# Mutations in a minibinder against a putative 3-methyladenine DNA glycosylase

The binding site on this putative 3-methyladenine DNA glycosylase from Bacilli poses a mixed chemical problem. Aromatic and aliphatic side chains lie among charged residues and exposed backbone, so a binder must cover nonpolar surface without leaving buried polar groups unpaired.

Target sequence: MNKSLGEFYTGRPTAEIAADLLGHELIYETPAGRISGWIVEAEAYLGEQDTAAHAFNGRYTAANAALYDAPGTIYIYILRGYYMLDIATQAEGTPQGILIRGIEPHQGLNLMQQNRDKPIPDVTNGPGKLTAAIGLQSKDLNRTLLGANNLTITADATRQPKQVLATSRVGVSDGSWQDRPLRYIVAGNPFVSASRKRDWDREQHGWQPDKTQK

Starting sequence of the 73-residue helical minibinder: MFTLEDVKQIIQTTKELVDELKAEGDEKYEDDLDEFAFYYLMLSYIVDNGEEADQGEVQAIYNYIQKFRKKKQ

The predicted pose of the binder on its target:
Amino acid sequence: MNKSLGEFYTGRPTAEIAADLLGHELIYETPAGRISGWIVEAEAYLGEQDTAAHAFNGRYTAANAALYDAPGTIYIYILRGYYMLDIATQAEGTPQGILIRGIEPHQGLNLMQQNRDKPIPDVTNGPGKLTAAIGLQSKDLNRTLLGANNLTITADATRQPKQVLATSRVGVSDGSWQDRPLRYIVAGNPFVSASRKRDWDREQHGWQPDKTQK
Amino acid sequence: MFTLEDVKQIIQTTKELVDELKAEGDEKYEDDLDEFAFYYLMLSYIVDNGEEADQGEVQAIYNYIQKFRKKKQ
């Protein structure tokens, strides 16, 4: 037994955790079967000083309470009709988090397309798209720990990006933090939101080859 | 029921289709090229890691290939 799931989400800056999360696998066990994908895009939100964060200026509400819970706590909120999946980072009382913005399907693609009738990559290339695809359409898991129920993220990366790129966050147009490079992507992966086809790595999707398993 | 050997054959078929469509360069089939490239990578990962491919997913991929071949004629 290696490091606990909670230990992954603290002990380092949240931005570093968000970048390290790329290549970890999001797994949702449903009555219809397992649905999973590798995380290819994540954004860090750095809490009380972050003008784009829900906890900016120490905001604490019933809606954002999960951010203040233990590291590895699931934070689900609704934005413009979409369910958004966030993971609280840092010690209890420190309201930082990571938004999962895109996954590349691994298991259960057929189930994902039943839930969201779109071709790849459109089925999961966005934060509201991926939650719809996996069937995460309620707040029932809000304020629970990853792995305590039927939704988890693997403690170790199962794939390694060839290159991680840092950019500004999407939809953060107000405030002094709008240009900070707190969005991390697997370069060349088609399932990054709004990725351009000319940038796609069709041969490897931006992953290092898995030579050790041949 | 798809066996491991059936899945490996599908993997090889998707690789051949990717190579063919890349060589042709026809924008009409660019979406199909992307689909086959994804299926090649997805099934290859499953087989290379000793995982068992889901029968429903393999069936859906197989059906997509057959539909594509009819469309391409």
């Amino acid at each position: 037994m290696n490091k606990s799931l909670g230990e992954f989400y603290t002990g380092r800056p949240t931005a570093e955790i968000a970048a390290d999360l790329l290549g970890h696998e999001l797994i949702y066990e449903t009555p219809a079967g397992r649905i999973s994908g590798w995380i290819v895009e994540a954004e860090a939100y750095l809490g009380e000083q972050d003008t784009a964060a829900h906890a900016f200026n120490g905001r604490y509400t019933a809606a954002n309470a999960a951010l203040y819970d233990a590291p590895g706590t699931i934070y689900i909120y609704i934005l413009r009709g979409y369910y958004m999946l966030d993971i609280a980072t840092q010690a209890e009382g420190t309201p930082q988090g990571i938004l999962i913005r895109g996954i590349e399907p691994h298991q259960g693609l057929n189930l994902m397309q039943q839930n969201r009738d779109k071709p790849i990559p459109d089925v999961t290339n966005g934060p509201g798209k991926l939650t719809a695809a996996i069937g995460l359409q309620s707040k029932d898991l809000n304020r629970t720990l990853l792995g305590a129920n039927n939704l988890t993220i693997t403690a170790d990366a199962t794939r390694q990006p060839k290159q991680v790129l840092a950019t500004s966050r999407v939809g953060v147009s107000d405030g002094s933090w709008q240009d900070r490079p707190l969005r991390y992507i697997v370069a060349g992966n088609p399932f990054v939101s709004a990725s351009r086809k000319r940038d796609w790595d069709r041969e490897q999707h931006g992953w290092q080859p898995d030579k050790t398993q041949k | 029921m798809f066996t491991l050997e059936d899945v490996k054959q599908i993997i090889q078929t998707t690789k051949e289709l990717v190579d063919e469509l890349k060589a042709e360069g026809d924008e009409k089939y660019e979406d199909d090229l992307d689909e086959f490239a994804f299926y090649y990578l997805m099934l290859s990962y499953i087989v290379d890691n000793g995982e068992e491919a889901d029968q429903g997913e393999v069936q859906a991929i197989y059906n997509y290939i057959q539909k594509f071949r009819k469309k391409k004629q």

All structures and binding effects described here are computed, and only experiments could confirm them. Each round compares one mutation with the parent sequence, meaning the best design up to that point, and only mutations that improve predicted binding are carried forward.

## Round 1: Glu51His

Binder Glu51, in the loop between helices 2 and 3, hydrogen-bonds to target His106. With histidine in its place, predicted binding is reduced. The variant cannot be placed reliably on the target, so its contacts are unknown. A rigid ring may be unable to position a hydrogen-bonding group as the flexible side chain does.

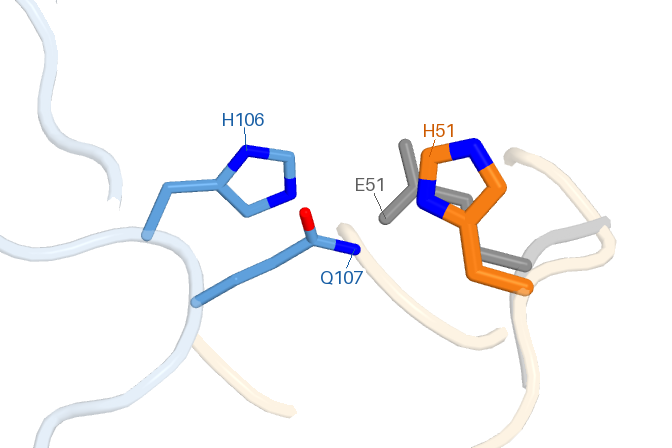
Glu51His with target His106 and Gln107, showing the old side chain in gray, the new one in orange and target residues in blue. In every panel, a dashed line is a polar contact in that particular model; a bond that most other predictions lack is treated as absent in the text.

## Round 2: Asp48Tyr

Tyrosine replaces binder Asp48, a helix 2 residue that only grazes target Gln213. Predicted binding is essentially unchanged. The ring rests against target Asp210, but this contact is probably too peripheral to add much.

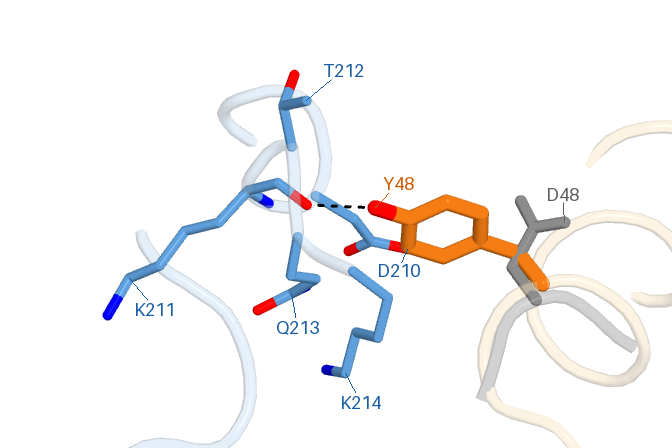
Asp48Tyr beside target residues Asp210 through Lys214.

## Round 3: Asp48Glu

The same aspartate, with its marginal contact to target Gln213, is lengthened to glutamate. The mutation is predicted to be neutral. Glu48 finds no lasting partner, and the two rounds together suggest that this position contributes little.

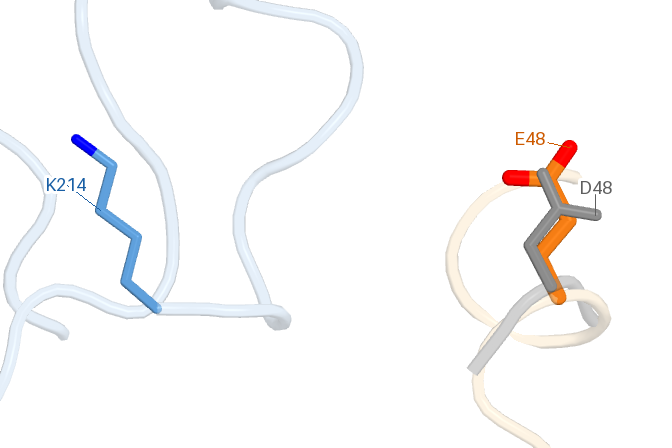
Asp48Glu near target Lys214.

## Round 4: Tyr45Asn

Binder Tyr45 on helix 2 lies against target Trp38, His106 and Arg159. When it becomes asparagine, predicted binding is much weaker, and no dependable model of the complex emerges. The likely cause is loss of the broad ring, which suits two aromatic neighbors and an arginine in a way that a small amide cannot.

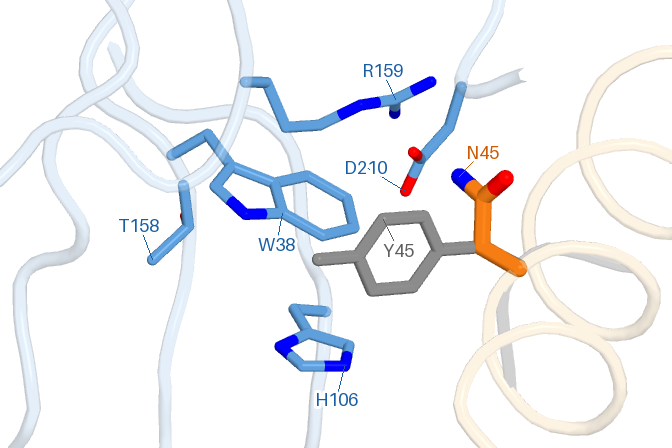
Tyr45Asn laid onto the parent's pose, with target Trp38, His106, Thr158, Arg159 and Asp210.

## Round 5: Ala60Leu

Leucine replaces binder Ala60 on helix 3, which makes no consistent contact with the target. The predicted effect is positive, and Ala60Leu enters the parent sequence. Leu60 reaches target Asn110, so the larger side chain probably adds contact surface across a gap that a methyl group leaves open.

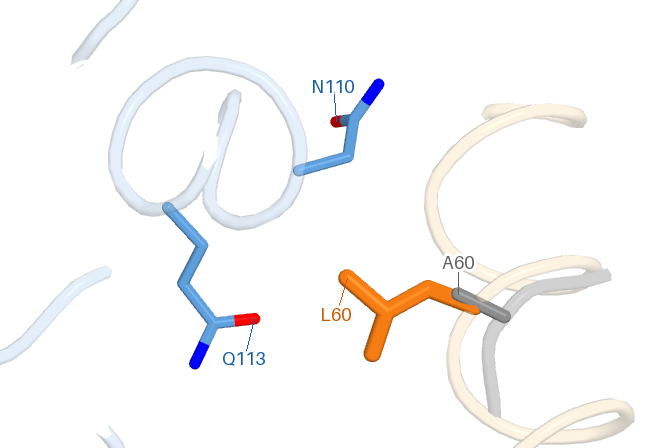
Ala60Leu with target Asn110 and Gln113.

## Round 6: Glu35Val

Binder Glu35, which sits on helix 2 against target Ile120, becomes valine. Predicted binding is improved, and the parent sequence now carries Glu35Val/Ala60Leu. Val35 touches the same isoleucine. The gain plausibly comes from removing a carboxylate, which is costly to strip of water, from beside a hydrocarbon side chain.

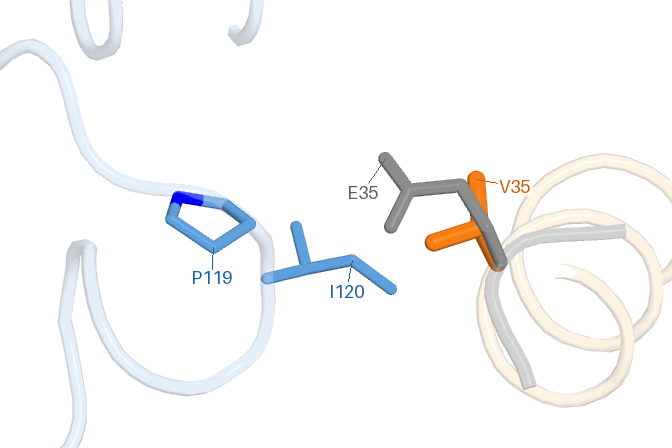
Glu35Val with target Pro119 and Ile120.

## Round 7: Lys22Ile

Binder Lys22 on helix 1 forms a salt bridge with target Glu203 in the starting model, but has no stable partner in the current parent. Isoleucine here leaves predicted binding about the same and likewise fails to engage the target. Elsewhere, binder Glu57 gains contact with target Leu109, without evident benefit.

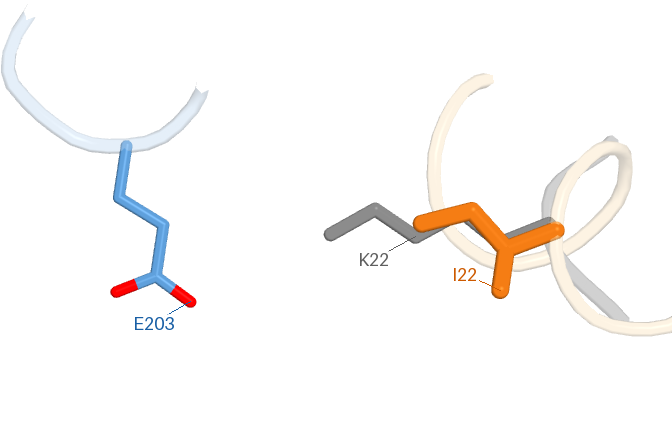
Lys22Ile near target Glu203.

## Round 8: Glu57Asp

Binder Glu57 on helix 3 hydrogen-bonds to the backbone of target Gly108 and Leu109 and lies against Gly108 and Asn110. Shortening it to aspartate makes predicted binding much stronger, and the parent sequence becomes Glu35Val/Glu57Asp/Ala60Leu.

Asp57 hydrogen-bonds to the backbone of target Gly108, Leu109 and Asn110, as well as to the Asn110 side chain. The neighboring binder loop also engages: the backbones of Glu52 and Asp54 hydrogen-bond to target Gln107, and Asp54 also bonds to Asn110. Binder Phe38 loses its contact with target Leu109. Since the charge is the same, the explanation is probably geometric. A shorter side chain may seat the carboxylate better against the backbone amides and let the loop approach.

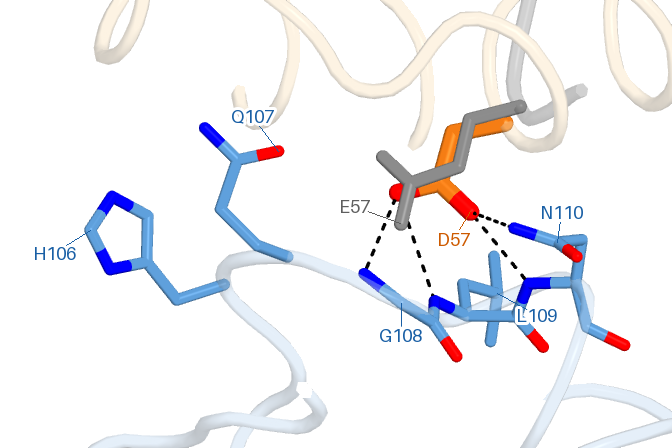
Glu57Asp with the target segment from His106 to Asn110.

## Round 9: Glu51Gln

Binder Glu51, still hydrogen-bonded to target His106, becomes glutamine. The predicted effect is neutral, and Gln51 keeps the bond. Taken with the histidine variant, this suggests that reach and hydrogen-bond geometry matter more here than negative charge.

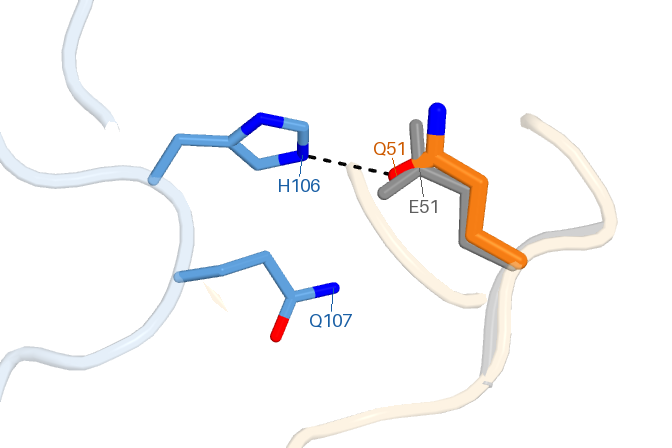
Glu51Gln with target His106 and Gln107.

## Round 10: Val35Ala

Binder Val35, in contact with target Ile120, is trimmed to alanine. Predicted binding is about the same, so valine stays. Ala35 only brushes the isoleucine, which supports the inference that round 6 owes more to removing glutamate than to valine's packing.

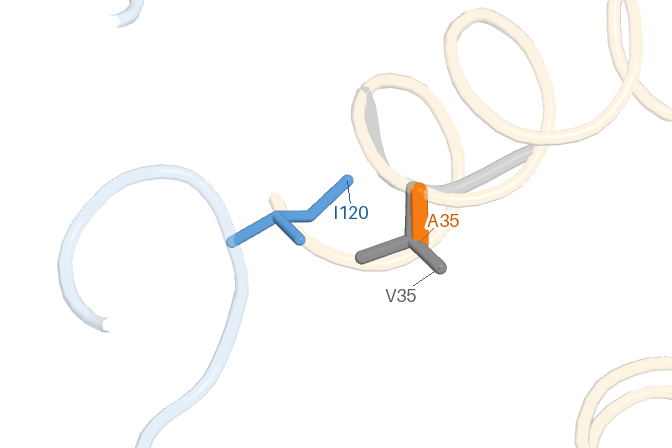
Val35Ala beside target Ile120.

## Round 11: Met42Asp

Aspartate replaces binder Met42, which extends from helix 2 to target Leu109. The variant is predicted to bind worse. Asp42 makes only glancing contact with target Pro105 and His106, while binder Phe38 gains contact with target Glu104. The mutation probably both removes useful nonpolar packing and puts a charge where it is poorly solvated.

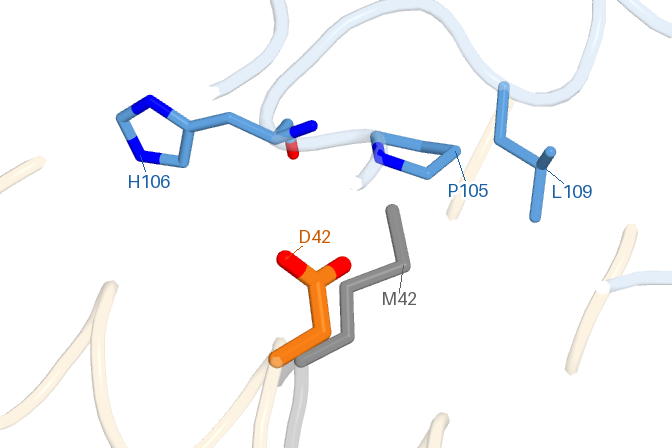
Met42Asp with target Pro105, His106 and Leu109.

## Round 12: Leu41Asn

Binder Leu41 on helix 2 rests against target Glu203 and His205. Changing it to asparagine is predicted to be neutral. Asn41 stays against His205 and hydrogen-bonds to the Glu203 backbone, which may offset the lost hydrophobic surface.

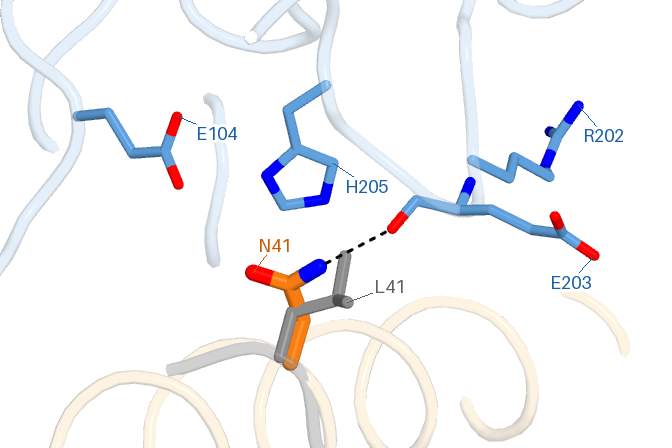
Leu41Asn with target Glu104, Arg202, Glu203 and His205.

## Round 13: Phe38Gln

Glutamine replaces binder Phe38, whose ring projects from helix 2 among target Pro105, Ile120, Phe191 and His205. Predicted binding shows little change. Gln38 retains only Ile120 and His205 as partners, but binder Tyr39 now meets target Ile120 and binder Leu60 meets target Gln113. These additions may compensate for the missing ring.

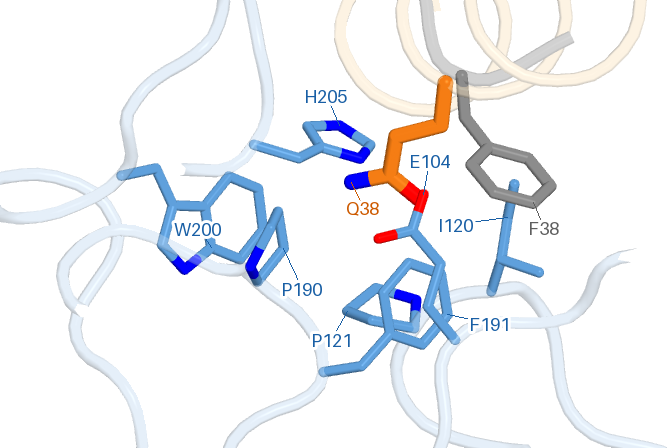
Phe38Gln among target residues including Ile120, Phe191, Trp200 and His205.

## Round 14: Phe38Leu

The same phenylalanine, set against target Pro105, Ile120, Phe191 and His205, becomes leucine. This variant is predicted to bind about as well as the parent sequence. Leu38 contacts target Ile120, Pro121, Pro190 and Phe191. Binder Tyr39 picks up target Leu109 and Ile120, and binder Leu60 again reaches target Gln113. The region appears able to repack around quite different side chains.

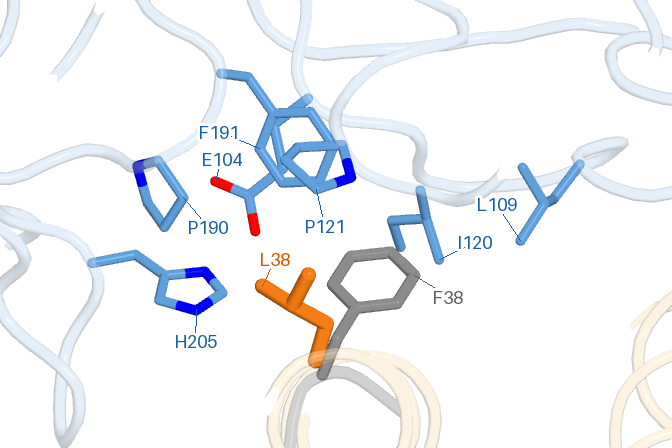
Phe38Leu among target residues including Ile120, Pro121, Pro190 and Phe191.

## Round 15: Asn49His

Histidine replaces binder Asn49, which lies late in helix 2 and skims target Asp210 in the parent. Predicted binding is effectively unchanged. His49 makes fuller contact with Asp210 but, as in round 2, covering that residue seems to bring little.

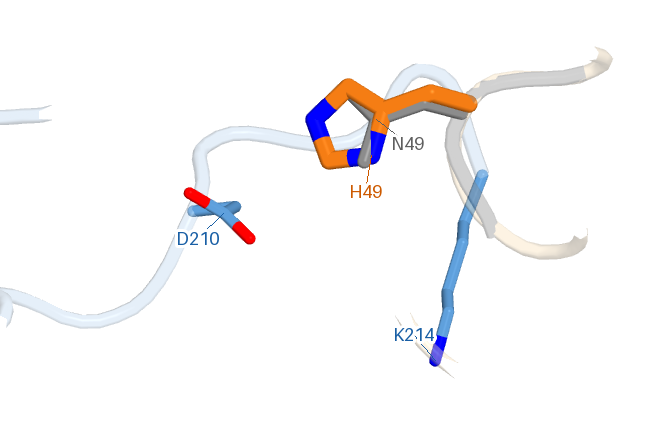
Asn49His with target Asp210 and Lys214.

## Round 16: Asp34Asn

Binder Asp34 on helix 2 forms salt bridges with target Lys197 and Arg202 and lies against Trp200. Conversion to the uncharged asparagine is predicted to be neutral. Asn34 keeps the Trp200 contact and hydrogen-bonds to Arg202. Binder Leu33 and Ala37 also close against that arginine, and binder Phe38 regains target Leu109. These contacts may balance the lost salt bridges, which often yield little net energy when exposed to water.

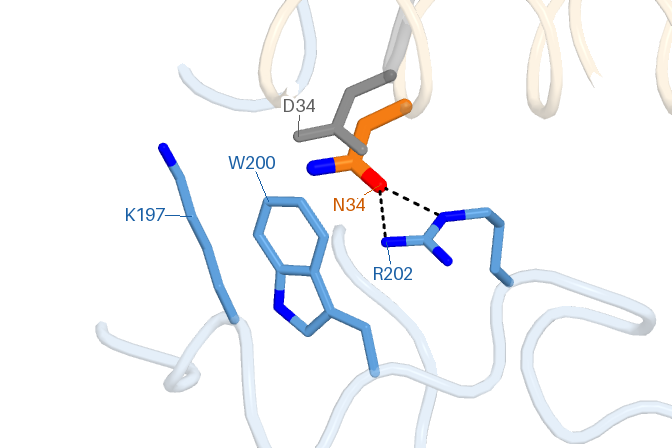
Asp34Asn with target Lys197, Trp200 and Arg202.

## Final design: Glu35Val/Glu57Asp/Ala60Leu

The best design in the series carries Glu35Val/Glu57Asp/Ala60Leu. It is predicted to bind far better than the starting sequence, and its interface is modelled with confidence.

Final sequence: MFTLEDVKQIIQTTKELVDELKAEGDEKYEDDLDVFAFYYLMLSYIVDNGEEADQGDVQLIYNYIQKFRKKKQ

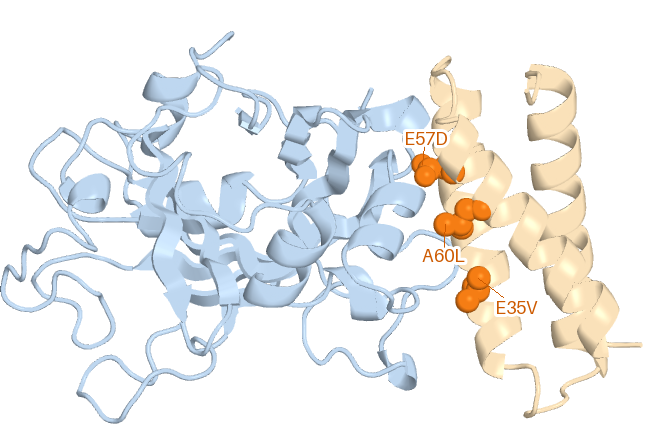
The final complex, with the target in pale blue, the binder in pale orange and side chains that differ from the start as orange spheres.

## What the predictions favor

The largest predicted effects fall at binder positions 45 and 57. The models favor a broad aromatic side chain, here Tyr45, against target Trp38, His106 and Arg159. They also favor the short carboxylate of Asp57 against the target backbone from Gly108 to Asn110.

Support appears to come from nonpolar binder side chains, with Met42 on target Leu109 and Leu60 on target Leu109 and Asn110. Binder position 35 is suited by a small uncharged residue, valine or alanine, beside target Ile120. Position 51 accepts either glutamate or glutamine as a hydrogen-bond partner for target His106. Binder positions 34, 38 and 41 lie in the interface but tolerate the single mutations tried, possibly through compensating contacts, while those tried at 22, 48 and 49 make little difference.

The predictions argue against acidic residues at binder positions 35 and 42, where they face hydrophobic target surface. They also disfavor a small amide at 45, histidine at 51, the longer glutamate at 57, and a side chain at 60 too short to reach the target.